# Designing a Minibinder for the Strand and Helix of dTTP/UTP Pyrophosphatase

The surface chosen here sets two chemical problems side by side. One part is a strand whose backbone can pair with a strand of the binder, lined with small and greasy side chains but interrupted by acid. The other is a helix that mixes apolar residues with positive and negative charges. A binder has to bury enough apolar surface to hold on, while giving each nearby charge a partner of the opposite sign.

The target is dTTP/UTP pyrophosphatase, and the sequence shown may be one domain of it. Every structure and every verdict on binding below comes from computation, not from an experiment. Whether any of these designs binds in reality is unknown.

Target sequence: MRSIILASASPRRAELLRQMGVEFEVRPADIDETPGPDEQPGDYVLRLASEKALAVSRLAPEAIVLGSDTSVVIDQRILGKPATADEAATMLELLSARSHQVMTAVATAVEGFAEACLVTTHVHFRALRPDEIAAYVRSGDPMDKAGSYGIQGRGGIFVESLQGSYSAVVGLPLRETADLLARAGYPVWTTWQPGQESLNE

Starting binder, a 75-residue minibinder: RIYVFKVDANGRLRADEDFFIVVEDKQGNLSFLTNIDDKYYLIDRGSKERVEVDPDTYLIYDADTKTLTAVPEDQ

Here is the predicted structure of the unmutated complex.
């Protein structure tokens, strides 16, 4: 089977891919992530995931390259990573007591062929107290995350419910990623070895 | 490398509708091929137009030349 390259610097995506039992190399893509004028959020994440996979695939065409991108969307606005603690708090206040969408795209690229999937998850926040927003922002956890929160860990206490893919909200949709890898000739379950990873936890 | 996709008599690429086929032109612009409302579409990133692909058509993508060609199925 072909080798796997994750075209992402995200430690969350790397951990999720590792949890699937996939062996892989990390090789972050360096692309222009500027949204186009009038580009819709779903089109944006699909394009970025695909461009990341294709950019790295040009340098390693015989590998299966995984690209991915995630956006938090509310009021038809993409919420990026906060630049400051004040911006993080403002984003969390905007999300408080409301529903928002998390859109994650994942793409595979190999020998100039690419396929992609878009996963939209609806996430519902409970009302957030000012003191818990302040504490969460002080922890630094928001600063590397779209929408200023991560559902995995401390930010998980904000989520009342969701409809869709939990792993997509974290950063990599496991079912759709496994499907794309199998379509590229890497059926992930055929690589699973008894007890090797779980025994070392 | 050459990839061949068949659009069937109903205008669909495959039974599985969850995935986009991603094609690249010579300028690096991306287009996404997918099914929408039981029809197969090329969604051109540049124009954002949806272009319906005729039923009973082979789509031939040459990844080396970055060209996509539609060829009607012969009997």
């Amino acid at each position: 089977m072909r080798s796997i390259i994750l075209a992402s610097a995200s430690p969350r995506r790397a951990e999720l891919l590792r949890q699937m039992g996939v062996e892989f190399e990390v090789r972050p893509a360096d692309i222009d992530e500027t949204p186009g004028p009038d580009e819709q959020p779903g089109d944006y994440v699909l394009r970025l995931a695909s461009e990341k996979a294709l950019a790295v695939s040009r340098l390693a065409p015989e590998a299966i390259v995984l690209g991915s991108d995630t956006s938090v969307v509310i009021d038809q606005r993409i919420l990026g990573k906060p630049a400051t603690a004040d911006e993080a708090a403002t984003m969390l206040e905007l999300l408080s007591a409301r529903s928002h969408q998390v859109m994650t795209a994942v793409a595979t690229a190999v020998e100039g062929f690419a396929e992609a999937c878009l996963v939209t998850t609806h996430v519902h926040f409970r009302a957030l107290r000012p003191d818990e927003i302040a504490a969460y922002v002080r922890s630094g956890d928001p600063m590397d995350k779209a929408g200023s929160y991560g559902i995995q860990g401390r930010g998980g206490i904000f989520v009342e419910s969701l409809q869709g893919s939990y792993s997509a909200v974290v950063g990599l949709p496991l079912r759709e990623t496994a499907d794309l890898l199998a379509r590229a000739g890497y059926p992930v379950w055929t690589t699973w070895q008894p007890g090797q990873e779980s025994l070392n936890e | 490398r050459i990839y061949v996709f068949k659009v069937d008599a109903n205008g669909r690429l495959r039974a599985d509708e969850d995935f986009f086929i991603v094609v690249e032109d010579k300028q690096g612009n991306l287009s996404f091929l997918t099914n929408i409302d039981d029809k197969y579409y090329l969604i051109d990133r540049g124009s954002k137009e949806r272009v319906e692909v005729d039923p009973d058509t082979y789509l031939i993508y040459d990844a080396d030349t970055k060209t996509l060609t539609a060829v009607p199925e012969d009997q």

In the starting model, the binder's strand 2 ran along the target's strand. The backbones of binder F20 and V22 hydrogen-bonded with those of target A116 and A114. F20 also reached target L46 on the helix, and binder E24 formed a salt bridge with target R58. On strand 1, binder Y3 and F5 lay against target F113.

## Strand 1 and the middle of strand 2

The first mutant carried F5->V and K48->F. F5, on strand 1, rested on target F113, while K48, on strand 5, had no lasting contact with the target. The mutant was inferior by the score, so the starting design remained the parent. In the model V5 lost touch with F113, and F48 settled against target E39 and D43. R45 also gained a salt bridge with target E51. Valine is probably too small to replace the phenylalanine ring, though the two substitutions were not tested apart.

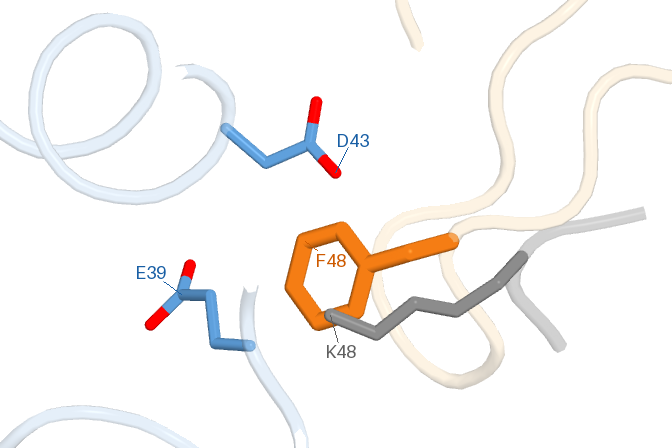
The K48->F substitution, with the old side chain in gray, the new one in orange, and target residues E39 and D43 in blue. Here and below, any dashes link polar atoms that lie close in one sampled model; the text follows the consensus of the predictions, so the two can differ.

The next mutant combined V22->A, F32->Y and Y61->Q. V22 touched target S50, A114 and E115 besides its backbone pairing. F32, on strand 3, covered target L46 and S50, and Y61, on strand 6, only grazed target G112. This mutant was far inferior by the score, and the parent stayed. The prediction did not settle on a trustworthy arrangement, so no new contacts can be read. One plausible factor is that alanine offers less apolar surface than valine.

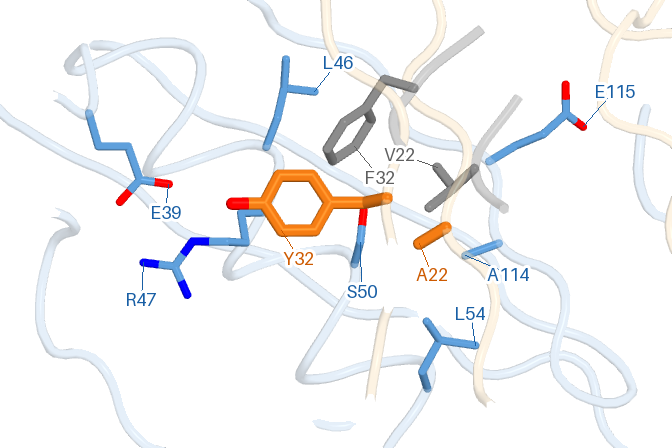
V22->A and F32->Y, shown near target residues L46, S50, A114 and E115.

Y3->F, F20->M and A63->S came next. Y3's side chain hydrogen-bonded to the backbone of target V110 and E111, and its ring lay on F113. F20 touched target L46 and A116, and A63, in a loop, sat against target G112. By the score this mutant was superior, and it became the parent with all three substitutions. F3 gave up the hydrogen bonds but touched G112 as well as F113. M20 kept L46 and its backbone bond to A116, while S63 stayed on G112. Methionine's flexible, unbranched chain may suit the spot beside L46, but the contacts alone do not explain the gain.

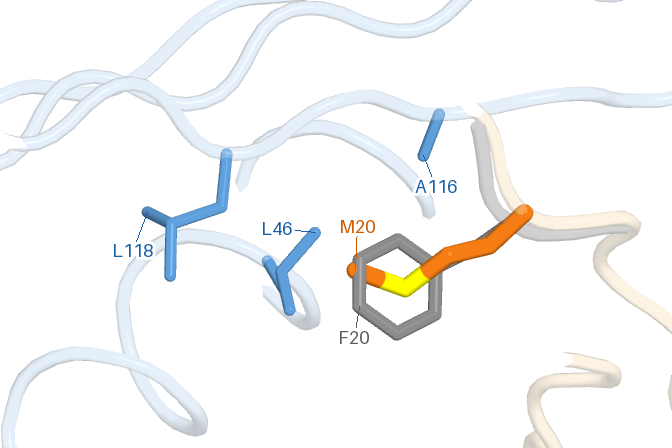
F20->M on strand 2, beside target residues L46, A116 and L118.

## Strand 3, the short helix and the far end of strand 2

D16->P, L30->I and Y61->F were then tried together. D16, on the binder's short helix, had no lasting contact. L30, on strand 3, lay against target R47, and Y61 still just brushed G112. The predicted result was far inferior, and the parent was kept. No reliable pose emerged, so the contacts cannot say which substitution did the harm. Proline is a reasonable suspect, since it often disrupts helices.

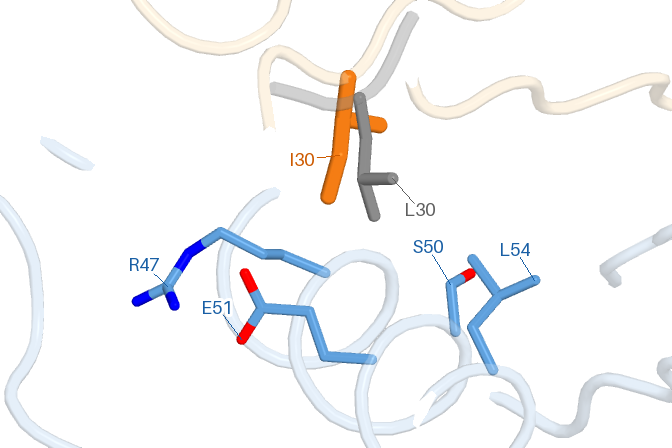
L30->I, laid onto the earlier pose, near target residues R47, S50, E51 and L54.

The following mutant held F19->N, I21->V, E24->F and S63->A. F19, on strand 2, filled a pocket formed by target C117, E176, D179, L180 and R183. I21 touched F113, E24 held its salt bridge with R58, and S63 rested on G112. The score put this mutant far below the parent, which was retained. The modelled pose was again unreliable. Asparagine is polar and smaller than phenylalanine, so it probably fills the partly greasy pocket poorly, but the other three substitutions share the blame.

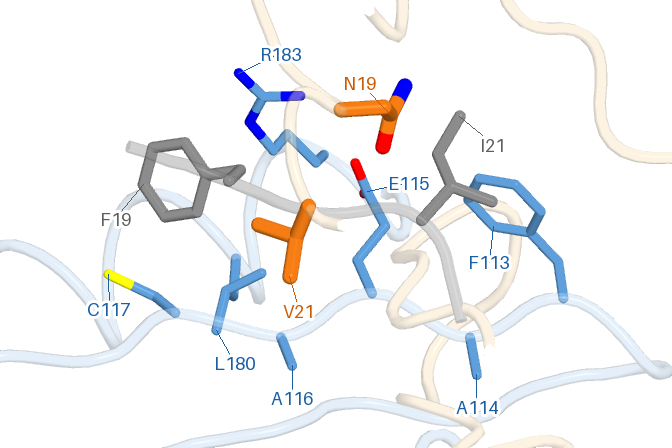
F19->N and I21->V, laid onto the earlier pose, with target residues F113, C117, L180 and R183 among those drawn.

D18->N and Y40->F followed. D18, at the helix, formed a salt bridge with target R175, while Y40, on strand 4, had no lasting contact. The mutant was inferior by the score, and the parent carried on. The binder shifted in the model. N18 now touched target L118 and shared a backbone hydrogen bond with it, V22 reached target L54, V23 reached F113, and E24's backbone bonded with that of G112. In exchange, F3 left G112 and F19 left C117 and D179. A neutral asparagine cannot keep a salt bridge with R175, which may have contributed.

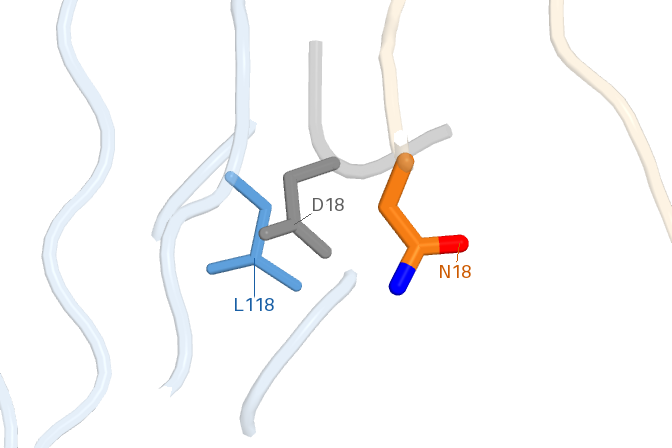
D18->N beside target L118, with the old binder laid onto the new pose.

## The pocket at F19 and the helix contact at M20

The next set was F19->I, M20->F and S63->A. F19 still filled its pocket of C117, E176, D179, L180 and R183. M20 touched L46 and bonded through its backbone to A116, and S63 touched G112. The computed outcome was far inferior, so the parent did not change. I19 kept L180 and R183 and met E115, but lost C117, E176 and D179. F20 added A116 to its contacts, and A63 still touched G112. Elsewhere D18 lost its salt bridge with R175, and K66 came close to the like charge of R58. Isoleucine probably covers less of the pocket than the larger ring, though nothing here isolates it.

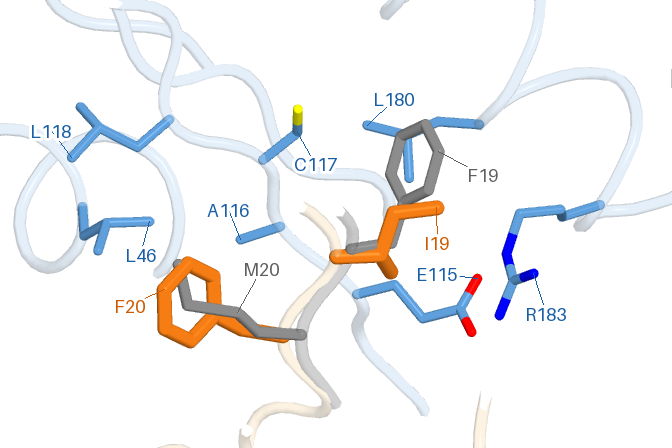
F19->I and M20->F, near target residues L46, E115, A116, C117, L180 and R183.

A mutant with F3->H, D18->E and K48->R came after that. F3 touched G112 and F113, D18 held R175, and K48 skimmed target D38 and E39. The score could not separate this mutant from the parent, which was kept. H3's side chain formed a hydrogen bond to the backbone of E111 while still touching F113. E18 kept the salt bridge but came close to the like charges of E176 and D179. R48's side chain hydrogen-bonded to the backbone of D38. New polar contacts may have been offset by the crowding of negative charge around E18.

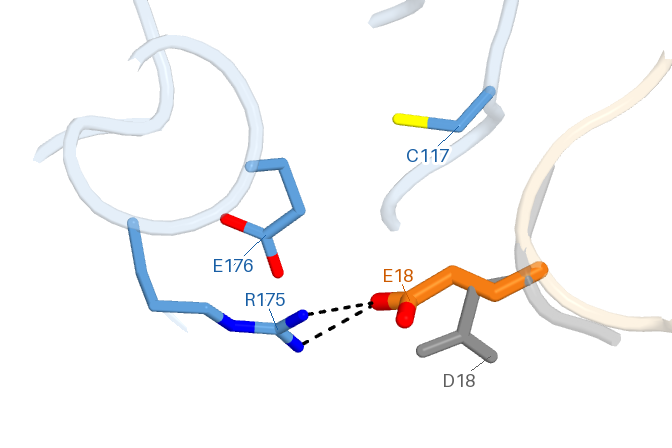
D18->E, near target residues C117, R175 and E176.

M20->L and E24->F formed the next pair. M20 lay on L46 with its backbone bonded to A116, and E24, farther along strand 2, held R58. The pair was far inferior by the score, leaving the parent in place. No dependable pose came out of the prediction. Phenylalanine has no charge to offer R58, which is a likely cost, but leucine at 20 was not tested alone.

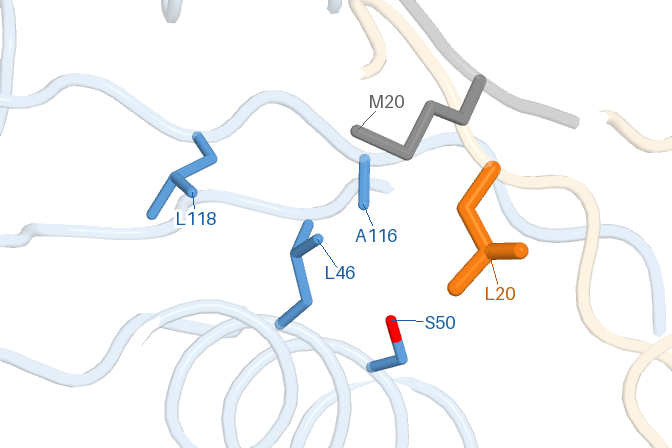
M20->L, near target residues L46, S50, A116 and L118.

## The short helix beside the pocket

R14->E, D16->T, F19->V and F32->M were combined next. R14, on the helix, formed a salt bridge with target E115 but also sat near the like charge of R183. D16 touched nothing lasting, F19 filled its pocket, and F32 rested on L46. The mutant was inferior by the score, and the parent held. E14, T16 and M32 made no lasting contact. V19 kept L180 and R183 and gained E115, but lost the rest of the pocket. S63's side chain did gain a hydrogen bond to the backbone of E111. Glutamate carries the same charge as E115, so it could not replace the salt bridge, which is one likely cost among several.

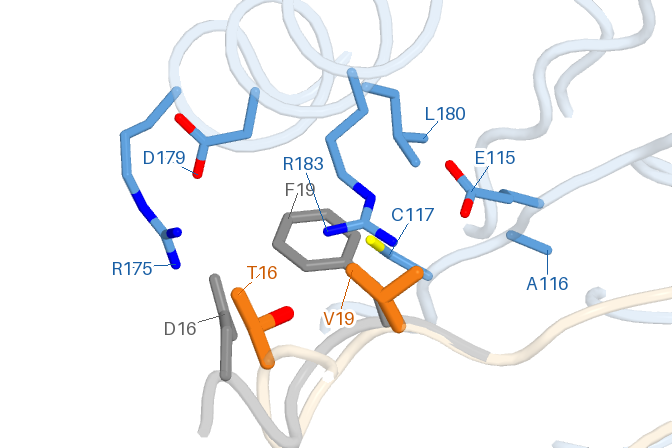
F19->V and D16->T, with target residues E115, C117, D179, L180 and R183 among those drawn.

The mutant after it had F5->A and K48->M. F5 lay on F113, and K48 just reached D38 and E39. By the score the mutant was far inferior, and the parent was unchanged. Neither new residue kept a lasting contact with the target. Alanine lacks the ring that met F113, and methionine lacks lysine's charge beside the acids; the two effects cannot be separated.

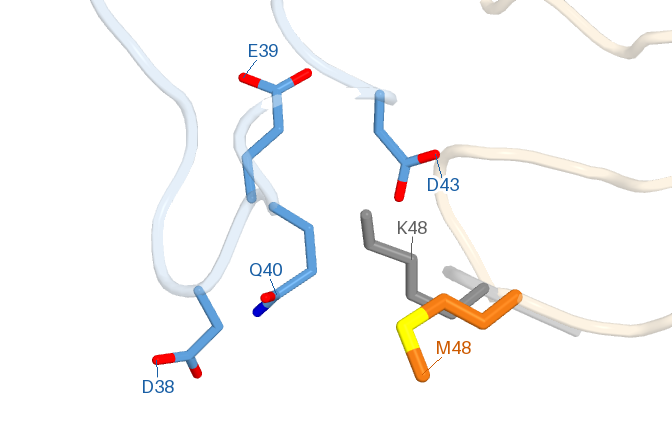
K48->M, near target residues D38, E39, Q40 and D43.

Then came F5->T, D16->N and E24->K. F5 touched F113, D16 had no lasting contact, and E24 held R58. This mutant, too, scored as far inferior, with the parent retained. The model gave no reliable pose. Lysine shares the positive charge of R58, so repulsion would be expected where there had been a salt bridge.

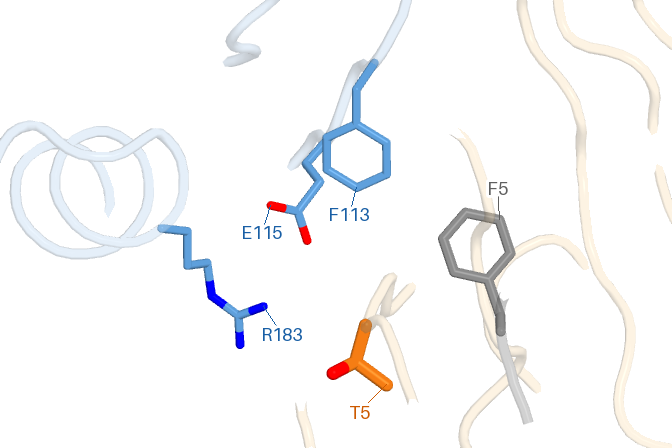
F5->T, laid onto the earlier pose, near target residues F113, E115 and R183.

Another mutant joined D16->T, F19->T and V51->T. F19 filled its pocket, while D16 and V51, the latter on strand 5, had no lasting contact. The predicted outcome was inferior, and the parent stayed. The binder shifted, and T19 merely brushed L46 and A116. D18 exchanged its salt bridge with R175 for a backbone hydrogen bond with L118. V22 reached L54 and V23 reached F113, while F3 left G112. Threonine is small and partly polar, so it probably makes a weak substitute for the phenylalanine ring.

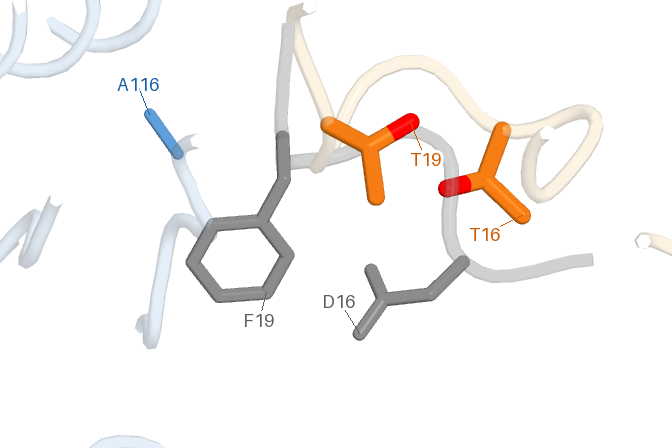
F19->T and D16->T near target A116, with the old binder laid onto the new pose.

R14->K, D16->N, F19->M and M20->G were tested together. R14 bridged to E115 near R183, D16 was free of lasting contacts, F19 filled its pocket, and M20 touched L46. The score placed the mutant far below the parent, which remained. There was no trustworthy pose to compare. Glycine has no side chain to cover L46, a probable loss, although the mutant does not isolate it.

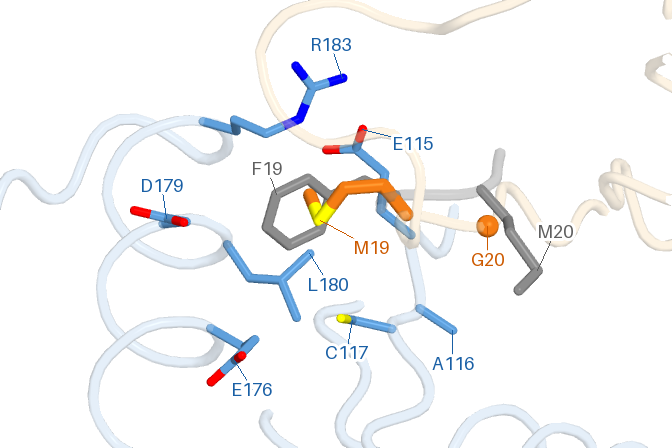
F19->M and M20->G, with target residues E115, A116, C117, L180 and R183 among those drawn.

## The outer strands and the loop near E111

D8->P, T34->R, Y61->F and K66->R came next. D8, in a loop, T34, on strand 3, and K66, on strand 7, had no lasting contact, and Y61 only grazed G112. This mutant was superior by the score and became the parent, carrying all four substitutions forward. In the model R34 formed a salt bridge with target D43, and F61 lay against G112 and F113. R66 touched E111, and its side chain hydrogen-bonded to the backbone there. P8 still touched nothing. The binder also shifted: F3 moved from G112 to V110, D18 met L118 and bonded to its backbone, and F5 lost F113. The opposite charges of R34 and D43 offer a likely reason for part of the gain.

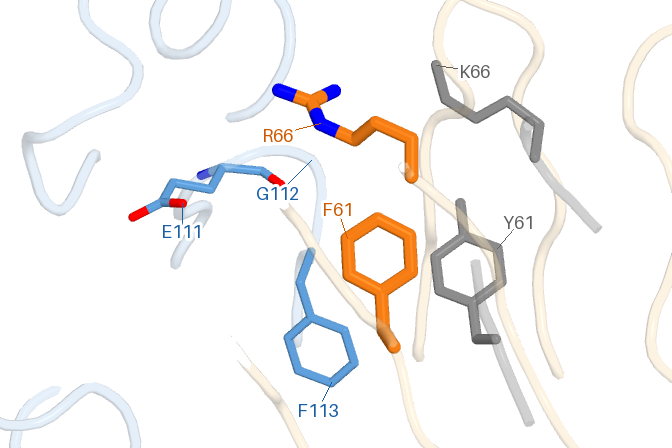
Y61->F and K66->R, near target residues E111, G112 and F113.

R12->N and D18->N were then made on this new parent. R12, in a loop, had no lasting contact, and D18 touched L118 and shared a backbone hydrogen bond with it. The mutant was superior by the score, and both substitutions were carried forward. N18 kept the same contacts, and N12 made none. Elsewhere F19 settled on E115 and F32 on R47, while I21 left E115. The same D18->N had accompanied an inferior result earlier, when D18 still held R175. Here there was no such salt bridge to lose, which may explain the difference, though the contacts do not account for the gain itself.

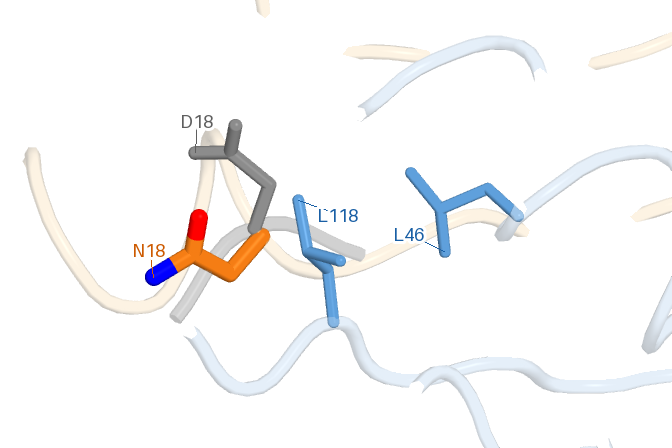
D18->N, near target residues L46 and L118.

## The core of strand 2 and its edges

M20->I and L30->M were tried on that parent. M20 lay on L46 with its backbone bonded to A116, and L30 touched E51 and L54. By the score the result was far inferior, and the parent was kept. I20 kept both interactions and also touched A116, and M30 held on to E51 and L54. I21 gained E115 and R45 gained E51, but N18 lost its side-chain contact with L118, and F32 lost R47. These modest changes do not explain so large a drop.

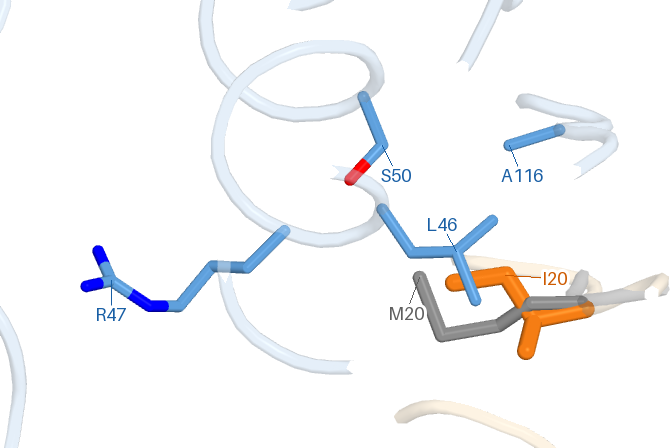
M20->I, near target residues L46, R47, S50 and A116.

The last mutant combined R1->M, F19->I, M20->A and R66->K. R1 sat close to the like charge of target R2, F19 touched E115, M20 covered L46, and R66 grazed E111 and G112. It was far inferior by the score, so the parent stood. M1 and I19 made only fleeting contacts, with R2 and E111 and with E115 and A116. A20 still touched L46 and kept its backbone bond, and K66's side chain hydrogen-bonded to the backbone of E111. I21 gained E115 and V22 gained S50. The smaller side chains at 19 and 20 probably bury less surface, but all four substitutions came together.

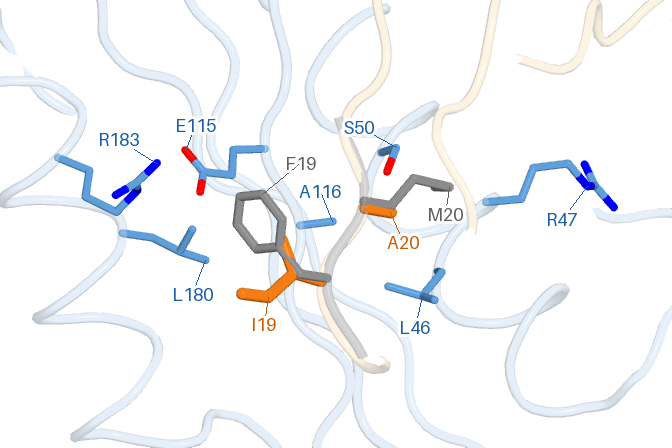
M20->A and F19->I, with target residues L46, E115, A116, L180 and R183 among those drawn.

The best design overall was therefore the parent that carried R12->N and D18->N, far superior to the starting design by the score: RIFVFKVPANGNLRADENFMIVVEDKQGNLSFLRNIDDKYYLIDRGSKERVEVDPDTYLIFDSDTRTLTAVPEDQ

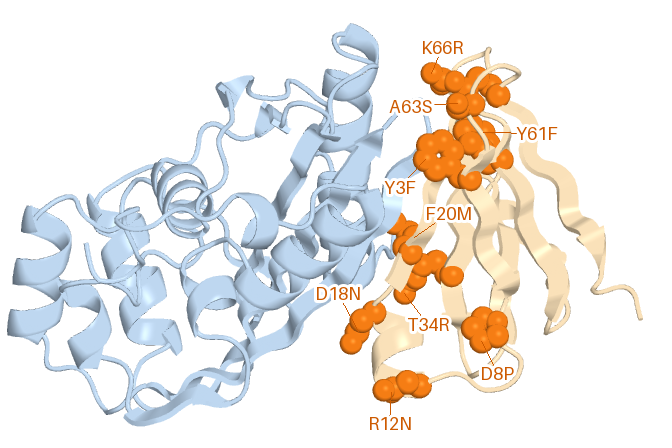
The whole final complex, target in pale blue and binder in pale orange, with the side chains that differ from the start as orange spheres.

## What this target wants from a binder

The predictions favor a binder whose strand 2 pairs with the target's strand. In the final model the backbones of N18, M20, V22 and E24 bond with those of L118, A116, A114 and G112.

Position 20 needs an apolar side chain against L46, and methionine did best there. Phenylalanine, leucine, isoleucine, alanine and glycine each appeared in far inferior mutants, though never alone. Position 19 seems to want phenylalanine: asparagine, isoleucine, valine, threonine and methionine all came with losses, again always in company. Position 24 should keep its negative charge for R58, since both phenylalanine and lysine accompanied large losses.

Around F113, the predictions favor aromatic residues at 3 and 61, although histidine at 3 was part of a mutant that ranked level. Phenylalanine at 61 also appeared in one far inferior mutant. Keeping F5 looks prudent, as valine, alanine and threonine all came with losses, but its contact with F113 is absent from the final model, so its role is unclear.

For the charged helix, arginine at 34 matches D43, and R45 pairs with E51 despite sitting near R47. At position 18 the pose matters: asparagine accompanied a loss where aspartate held R175, and a gain where it did not.

What to avoid is small or polar side chains at 19 and 20, and a lost or reversed charge at 24. Some like charges still sit close together in the final model, with R1 near R2 and D64 near E111. Methionine at 1 came with a large loss in a crowded mutant, so that spot remains an open question.